Designing a minibinder against an archaeal DUF4325 protein

The site on this archaeal DUF4325 domain-containing protein posed a mixed chemical problem. An exposed leucine and tyrosine needed shielding from water, but they lay among arginines, serines, threonine and loop backbone, polar groups that are costly to bury without hydrogen-bond partners. A 79-residue helical minibinder had to accommodate both.

Target sequence: MITCQSETILSLRAQVSSNLALRYSADDLFDYINNLNESRIVLDFSGIESITRSFAHQYILNKSKSNKQIVECDVPINIKPMFELVERQHSNQRREAIIAI

Starting binder: SKKFEFLIKVVNIIVKHASDPKAVDDVLDVIPMKGGREAFLQLSALFRYKISIASGKQAKKIRRFLRKLTKKYYRLYGQ

Predicted complex (target, then binder):
Amino acid sequence: MITCQSETILSLRAQVSSNLALRYSADDLFDYINNLNESRIVLDFSGIESITRSFAHQYILNKSKSNKQIVECDVPINIKPMFELVERQHSNQRREAIIAI
Amino acid sequence: SKKFEFLIKVVNIIVKHASDPKAVDDVLDVIPMKGGREAFLQLSALFRYKISIASGKQAKKIRRFLRKLTKKYYRLYGQ
């Protein structure tokens, strides 16, 4: 008897756009992801041309709230710095909120 | 063109959220990535088109949004 890991692969270009621009699109993406049956979601970044700070911020926030295991693959090198910047800022804002209480 | 088709998609989404304060910032993030002043002018024209075909209440929301976008754009880029 073979037990398969519950996983699906989503093309981000197909799910959203080659240009990741609006936070509302990140919300729609995670509304779809969070309603899937699979526990592990592979997001394929092939063909993504650009990303805004708004999309990246909302994406990182939504990923942090999701119960899914999110795996990003084929992330273009021109997009990685935006994710790193936004992830650092997200971590700093969360740390500052904890300290202020 | 591919750029113009993308800006149409942006406008179609944004008009559904014209009352959200954060929608202005989302559009402002698109502008430098899609040609700066040219992108701003194209987006403004597309929003004005949306105003012209919208119902009176929806047109007022989009007009208010476009006014806020325009004010912040010139505040940031100053020319």

The binder's first helix lay against target N19, A21, L22 and Y24, while its second ran past target R23, S50, T52 and S54. All structures and outcomes here came from computation, not measurement. Mutations refer to the binder, and each candidate was compared with its parent, the best design up to that point.

1. I13S/H17R changed two first-helix residues, both touching target Y24, with I13 also meeting target L22. Applied to this binder, the pair was predicted to be highly detrimental to binding. No reliable complex emerged. Serine may have been too small to cover the patch, or arginine a poor substitute for a ring.

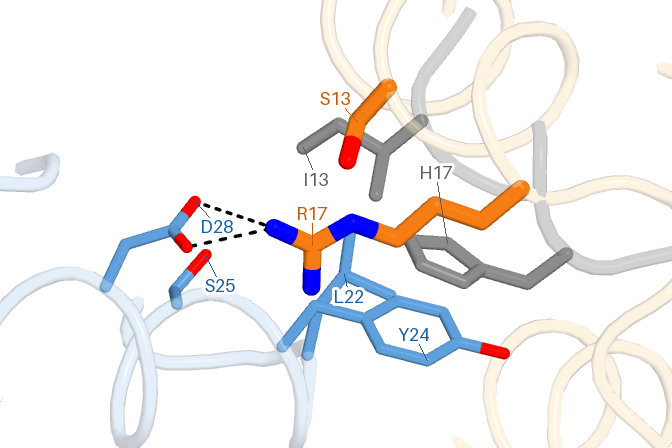
I13S/H17R near target L22 and Y24, with old side chains gray, new ones orange and target residues blue. Throughout, dashed lines are the polar contacts of just the one model drawn; the text goes by what most predictions agree on, which may be fewer bonds.

2. K22I/A23W altered the start of the second helix, where K22 rested against target R23 and A23 against target Y24. Our model estimated that this greatly diminished binding. The binder could not be placed confidently, perhaps because tryptophan needed far more room than alanine.

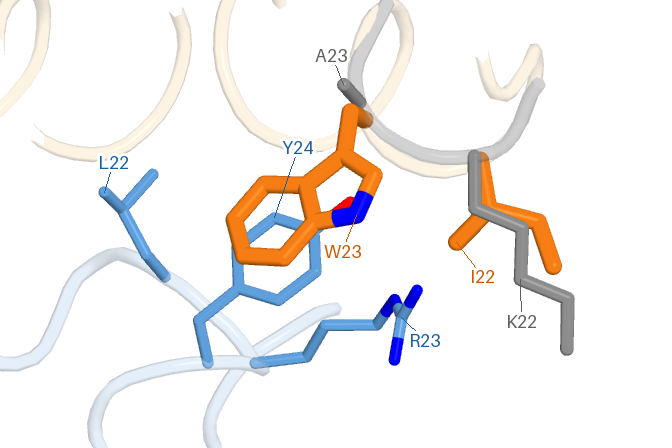
K22I/A23W, laid onto the parent's pose, beside target L22, R23 and Y24.

3. S19G/D25S/K34M replaced a loop serine without steady contacts, an aspartate grazing target S54, and a lysine hydrogen-bonded to target N19. Against the parent, predicted binding was stronger. S25 hydrogen-bonded to target R23, M34 leaned on target N19, and G19 made no lasting contact. The new bond may have helped, though no mutation was tested alone. This became the parent.

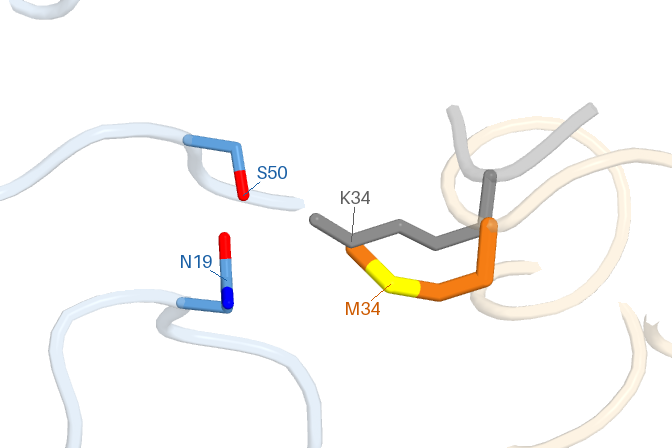
K34M with target N19 and S50.

4. K22D/V30P/M33E changed the second helix, where K22 brushed target R23 and Y24, V30 brushed target A21 and L22, and M33 covered target S50 and T52. What this produced in the model was much weaker binding, with no dependable pose. Proline, lacking a backbone NH, could have disrupted the helix.

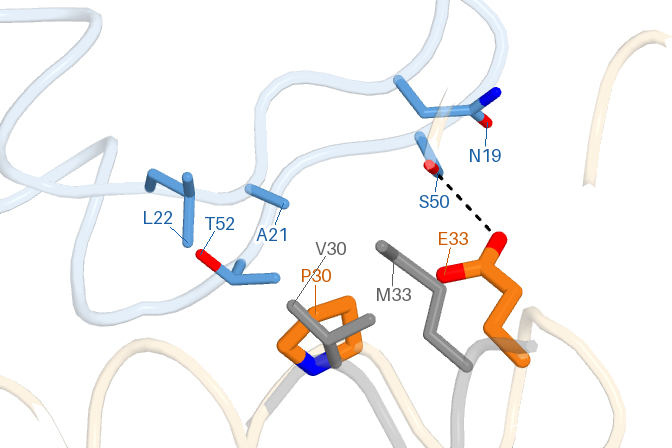
M33E and V30P facing target A21, L22, S50 and T52.

5. I13L/A23I/M34D replaced I13 over target L22 and Y24, A23 at the edge of that tyrosine, and M34 beside target N19. The prediction was a probable, severe impairment. The pose was uncertain, but crowding by a larger residue at position 23 was again a plausible cause.

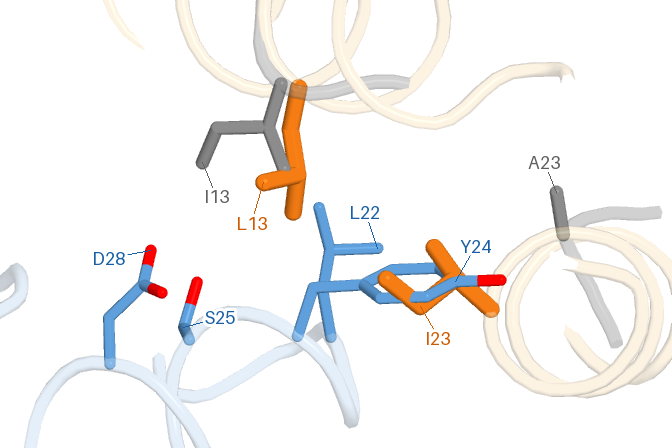
I13L/A23I, superimposed on the parent's pose, near target L22 and Y24.

6. F6M/M33Y/M34E altered F6, which touched target S17, N19 and A21, along with the methionines against target S50, T52 and N19. Relative to the parent, it probably bound far worse. No trustworthy arrangement was found; reshaping several nonpolar contacts together may have spoiled the fit.

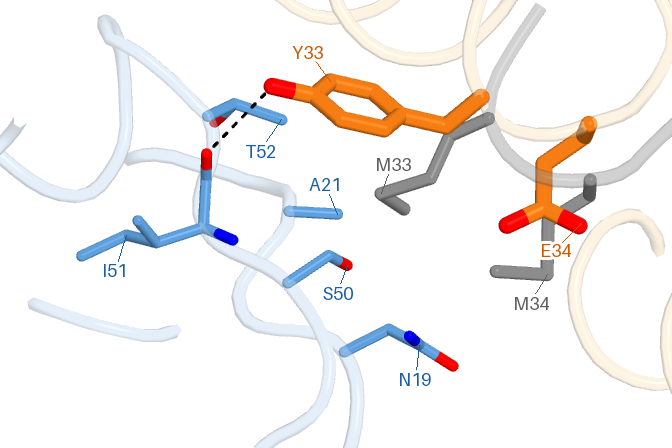
M33Y/M34E near target N19, S50 and T52.

7. D29E/V30H/M33Q changed D29, which touched target T52 and hydrogen-bonded to target S54, plus V30 near target A21 and L22 and M33 over target S50 and T52. The combination was predicted to be very harmful to binding. Without a credible pose, I could only suspect the exchange of nonpolar side chains for polar ones.

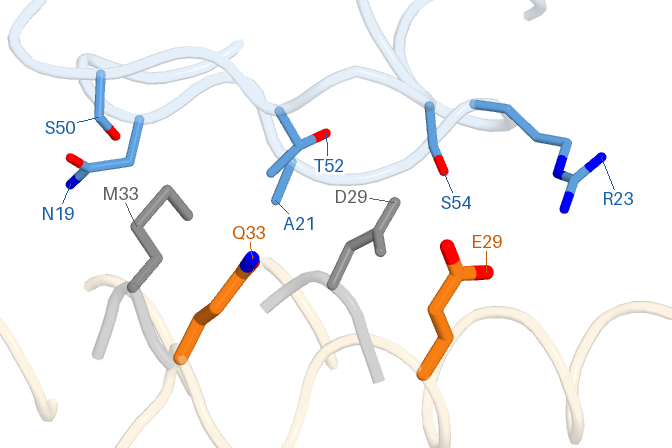
M33Q and D29E with target S50, T52 and S54.

8. I13T/D29E paired a smaller residue at the target L22/Y24 patch with a longer acid at target T52 and S54. Our model estimated that this greatly boosted binding. T13 kept isoleucine's partners, while E29 kept aspartate's and added hydrogen bonds to the backbone of target R53 and S54. The extra methylene probably helped the carboxylate reach the start of that target helix, where free NH groups favor negative charge, although threonine may also have contributed. This became the parent, despite binder K22 now lying close to the likewise positive target R23.

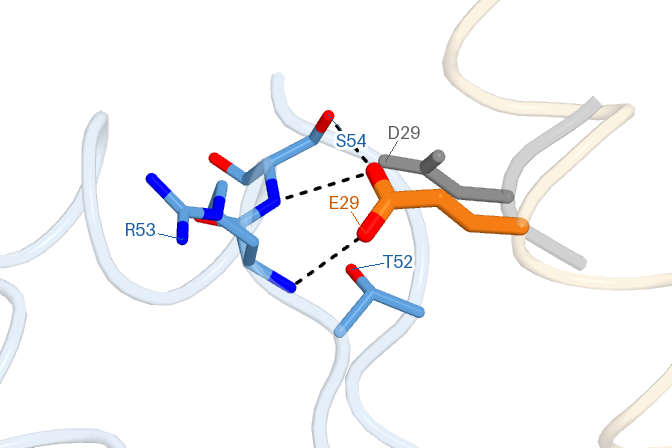
D29E at target T52, R53 and S54.

9. T13N/E29D put asparagine at the target L22/Y24 patch and shortened the acid bonded to target R53 and S54. Compared with the parent, modelled binding was far weaker, and no pose was convincing. Aspartate had docked before, so asparagine, more polar than threonine and unbranched at its beta carbon, may have added to the damage.

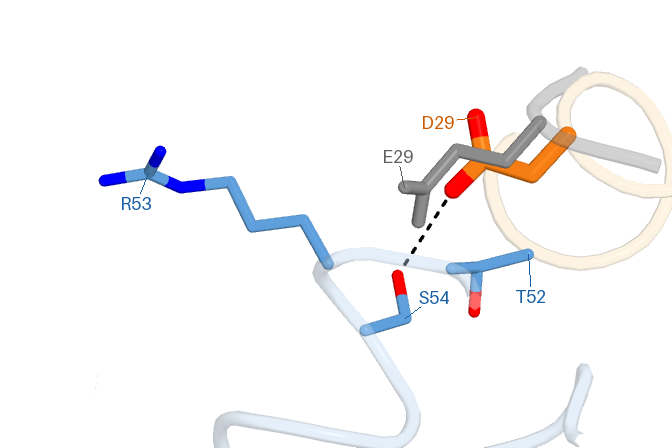
E29D beside target T52, R53 and S54.

10. D20E/D26R changed loop residue D20, hydrogen-bonded to target Y24, and D26, which touched target L22, formed a salt bridge with target R23, and hydrogen-bonded to that arginine's backbone and target S54. The computed result was much weaker binding. No reliable complex formed, plausibly because R26 both removed the acceptor and brought a repelling charge.

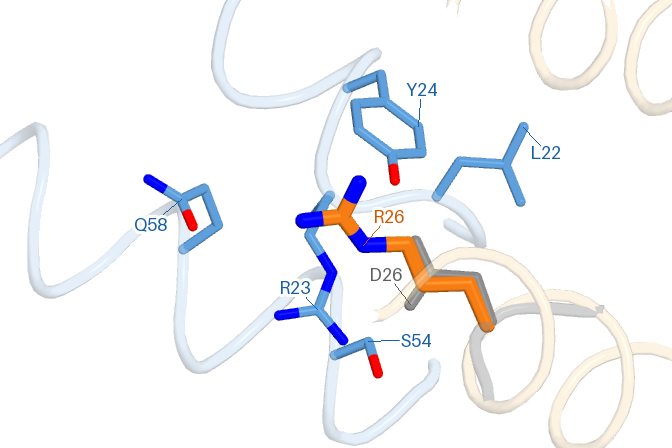
D26R, placed on the parent's pose, among target L22, R23, Y24 and S54.

11. T13I/E29D/R75E restored the original residues facing target L22/Y24 and T52/R53/S54, and reversed a fourth-helix charge with no steady target contact. The model indicated a probable, large impairment. I13 kept the same partners and E75 made no contact, but D29 lost the backbone bonds, consistent with glutamate's reach mattering.

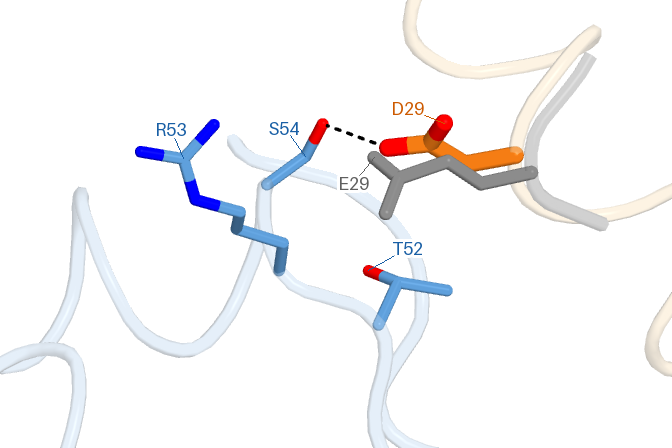
E29D against target T52, R53 and S54.

12. F4E/T13I/E29D combined the same reversions with replacement of F4, which had no regular target partner. Relative to the parent, it probably bound much worse. D29 reached the backbone of target S54 but not R53. Binder K22 and M34 lost their contacts, and a salt bridge from binder K2 to target E49 evidently did not compensate.

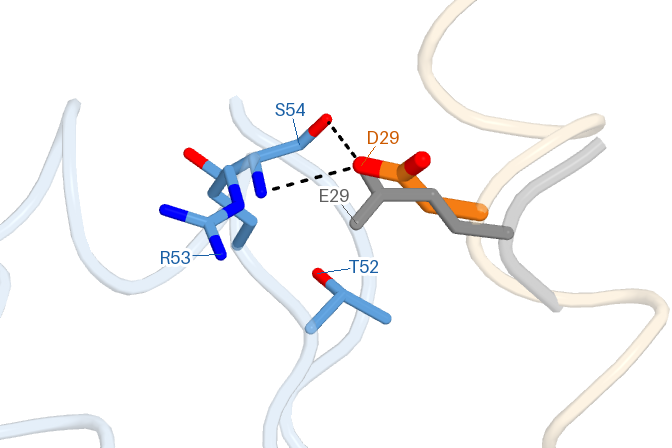
E29D alongside target T52, R53 and S54.

13. D20N/D26N/E29D neutralized the acids engaging target Y24 and R23 and shortened the one at target R53 and S54. This was predicted to be strongly detrimental to binding. N20 only grazed the tyrosine, and binder A23 lost it. N26 bonded to the backbone of target A21 and R23 but lacked the salt bridge and the bond to target S54, while D29 missed target R53. Amides apparently substituted poorly for carboxylates, though the shortening confounded the comparison.

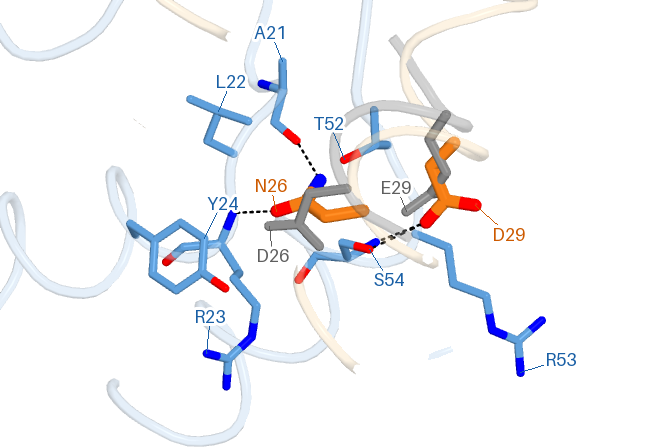
D26N/E29D with target A21, R23, R53 and S54.

14. I14L/E29S/M33Y changed I14 on target L22 and Y24, E29 at target T52, R53 and S54, and M33 on target S50 and T52. Our model estimated a steep fall in binding and gave no confident placement. Serine lacked glutamate's charge and length, and tyrosine at position 33 had appeared in an earlier undocked candidate.

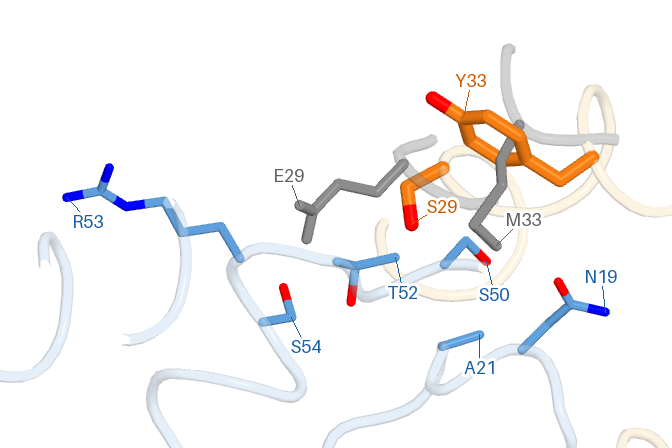
E29S/M33Y facing target S50, T52, R53 and S54.

15. F6Y/V10P/E29F replaced F6 on target N19 and A21, V10 on target L22, and the glutamate bonded to target R53 and S54. Against the parent, predicted binding was much weaker. The binder shifted: Y6 and P10 met target S17, T13 left target L22 for target D28, and F29 had no steady partner. A proline-distorted helix and the missing carboxylate could each have contributed.

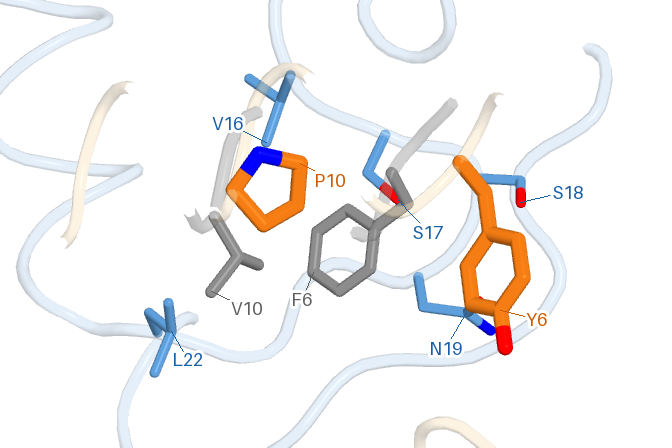
F6Y/V10P near target S17, N19 and L22, with the parent laid onto the new pose.

16. K22Y/E29D removed the positive charge beside target R23 and shortened the acid at target R53 and S54. What this produced was a large predicted loss of binding. Y22 still touched the arginine, but D29 lost the backbone bonds. With T13 retained and a likely repulsion gone, this suggested that glutamate mattered in itself, although tyrosine could have carried its own cost.

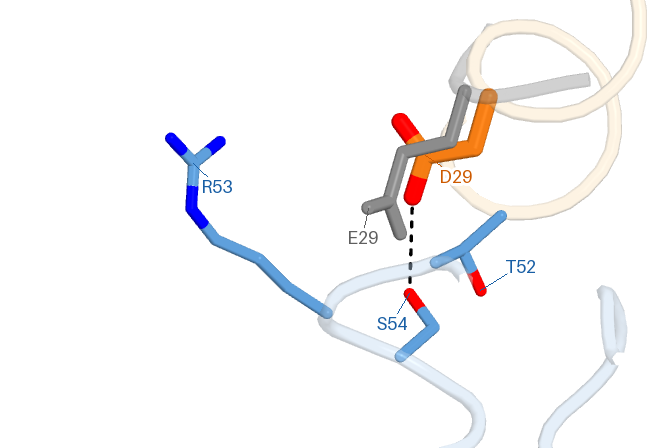
E29D next to target T52, R53 and S54.

17. F4R/S25T/P32E changed S25, by then only skimming target R23, and two helical residues without steady target contacts. The prediction was a probable improvement. T25 lightly touched target R23 and S54, and R4 and E32 stayed uninvolved, while E29 lost its bond to target R53 and M34 left target N19. The contacts did not explain the gain; removing a proline may have steadied the second helix. This became the parent.

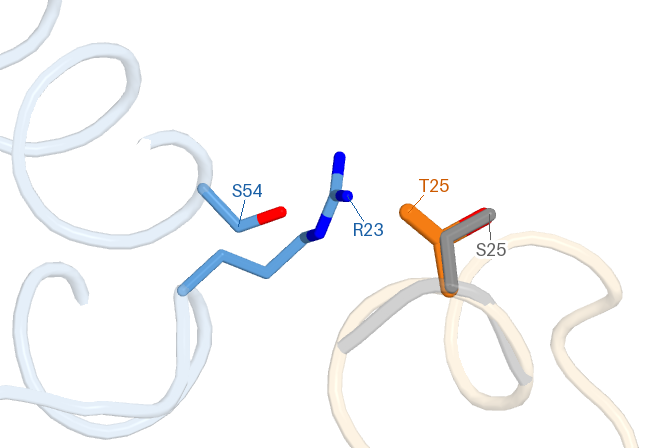
S25T near target R23 and S54.

18. F6Y/T13L/D26E enlarged F6 at target N19 and A21, T13 at target L22 and Y24, and D26 at target L22, R23 and S54. Relative to the parent, it probably bound far worse. E26 kept the salt bridge but lost the hydrogen bond to target S54, Y6 traded target A21 for S17, and both L13 and A23 were out of contact with target Y24. The added bulk may have displaced the binder from the tyrosine.

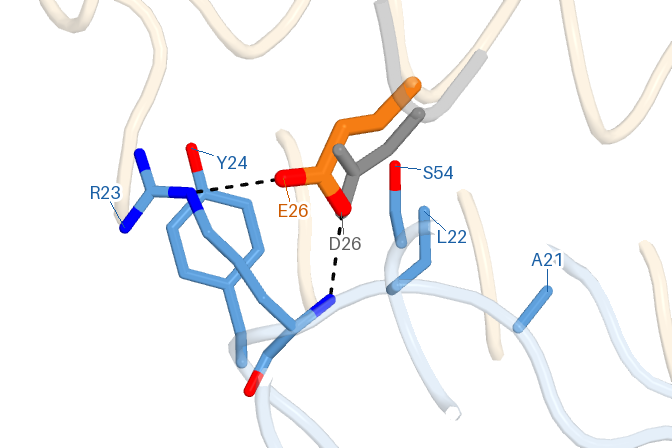
D26E among target L22, R23, Y24 and S54.

19. H17Q/K22M/A23V changed H17 on target Y24, K22 beside target R23, and A23, which touched that tyrosine and hydrogen-bonded to it through its own backbone. The mutations were predicted to be very detrimental to binding. Q17 kept its contact and M22 grazed the arginine, but V23 and I14 lost the tyrosine, as did D20's hydrogen bond. Valine probably prevented the close approach that alanine allowed.

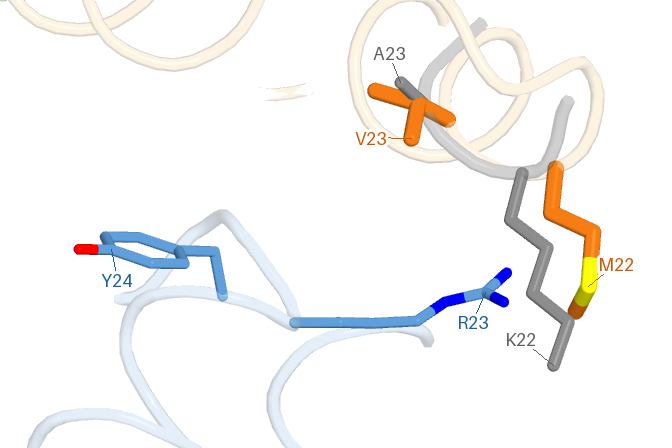
K22M/A23V beside target R23 and Y24.

The best design was candidate 17, carrying F4R/I13T/S19G/D25T/D29E/P32E/K34M relative to the start. It had a confidently modelled interface and far stronger predicted binding than the starting binder.

Final binder: SKKREFLIKVVNTIVKHAGDPKAVTDVLEVIEMMGGREAFLQLSALFRYKISIASGKQAKKIRRFLRKLTKKYYRLYGQ

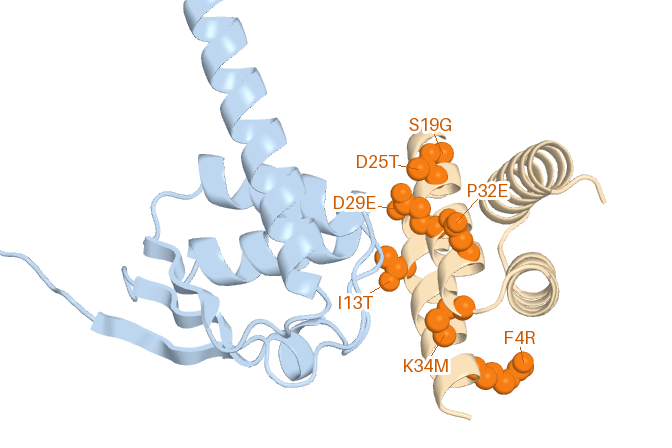
The final complex, with the target pale blue, the binder pale orange and side chains differing from the start as orange spheres.

The predictions favored a close-fitting cover for target L22 and Y24, built from binder V10, beta-branched T13 and I14, the H17 ring and a small A23, with D20 hydrogen-bonding to the tyrosine. Beside it they favored carboxylates of particular lengths: aspartate at 26 for target R23 and S54, and glutamate at 29 for target T52 and the S54 side chain and backbone. At the edges, binder F6 covered target N19 and A21, M33 covered target S50 and T52, and K2 paired with target E49.

Since mutations always came in groups, individual preferences remained inferences. The predictions argued against bulk at binder position 23, proline in the contacting helices, loss of the key acids, and polar or aromatic replacements for M33. No candidate that replaced K22 improved on its parent, despite that lysine's proximity to target R23, so relieving an apparent repulsion was not enough when the surrounding fit also changed.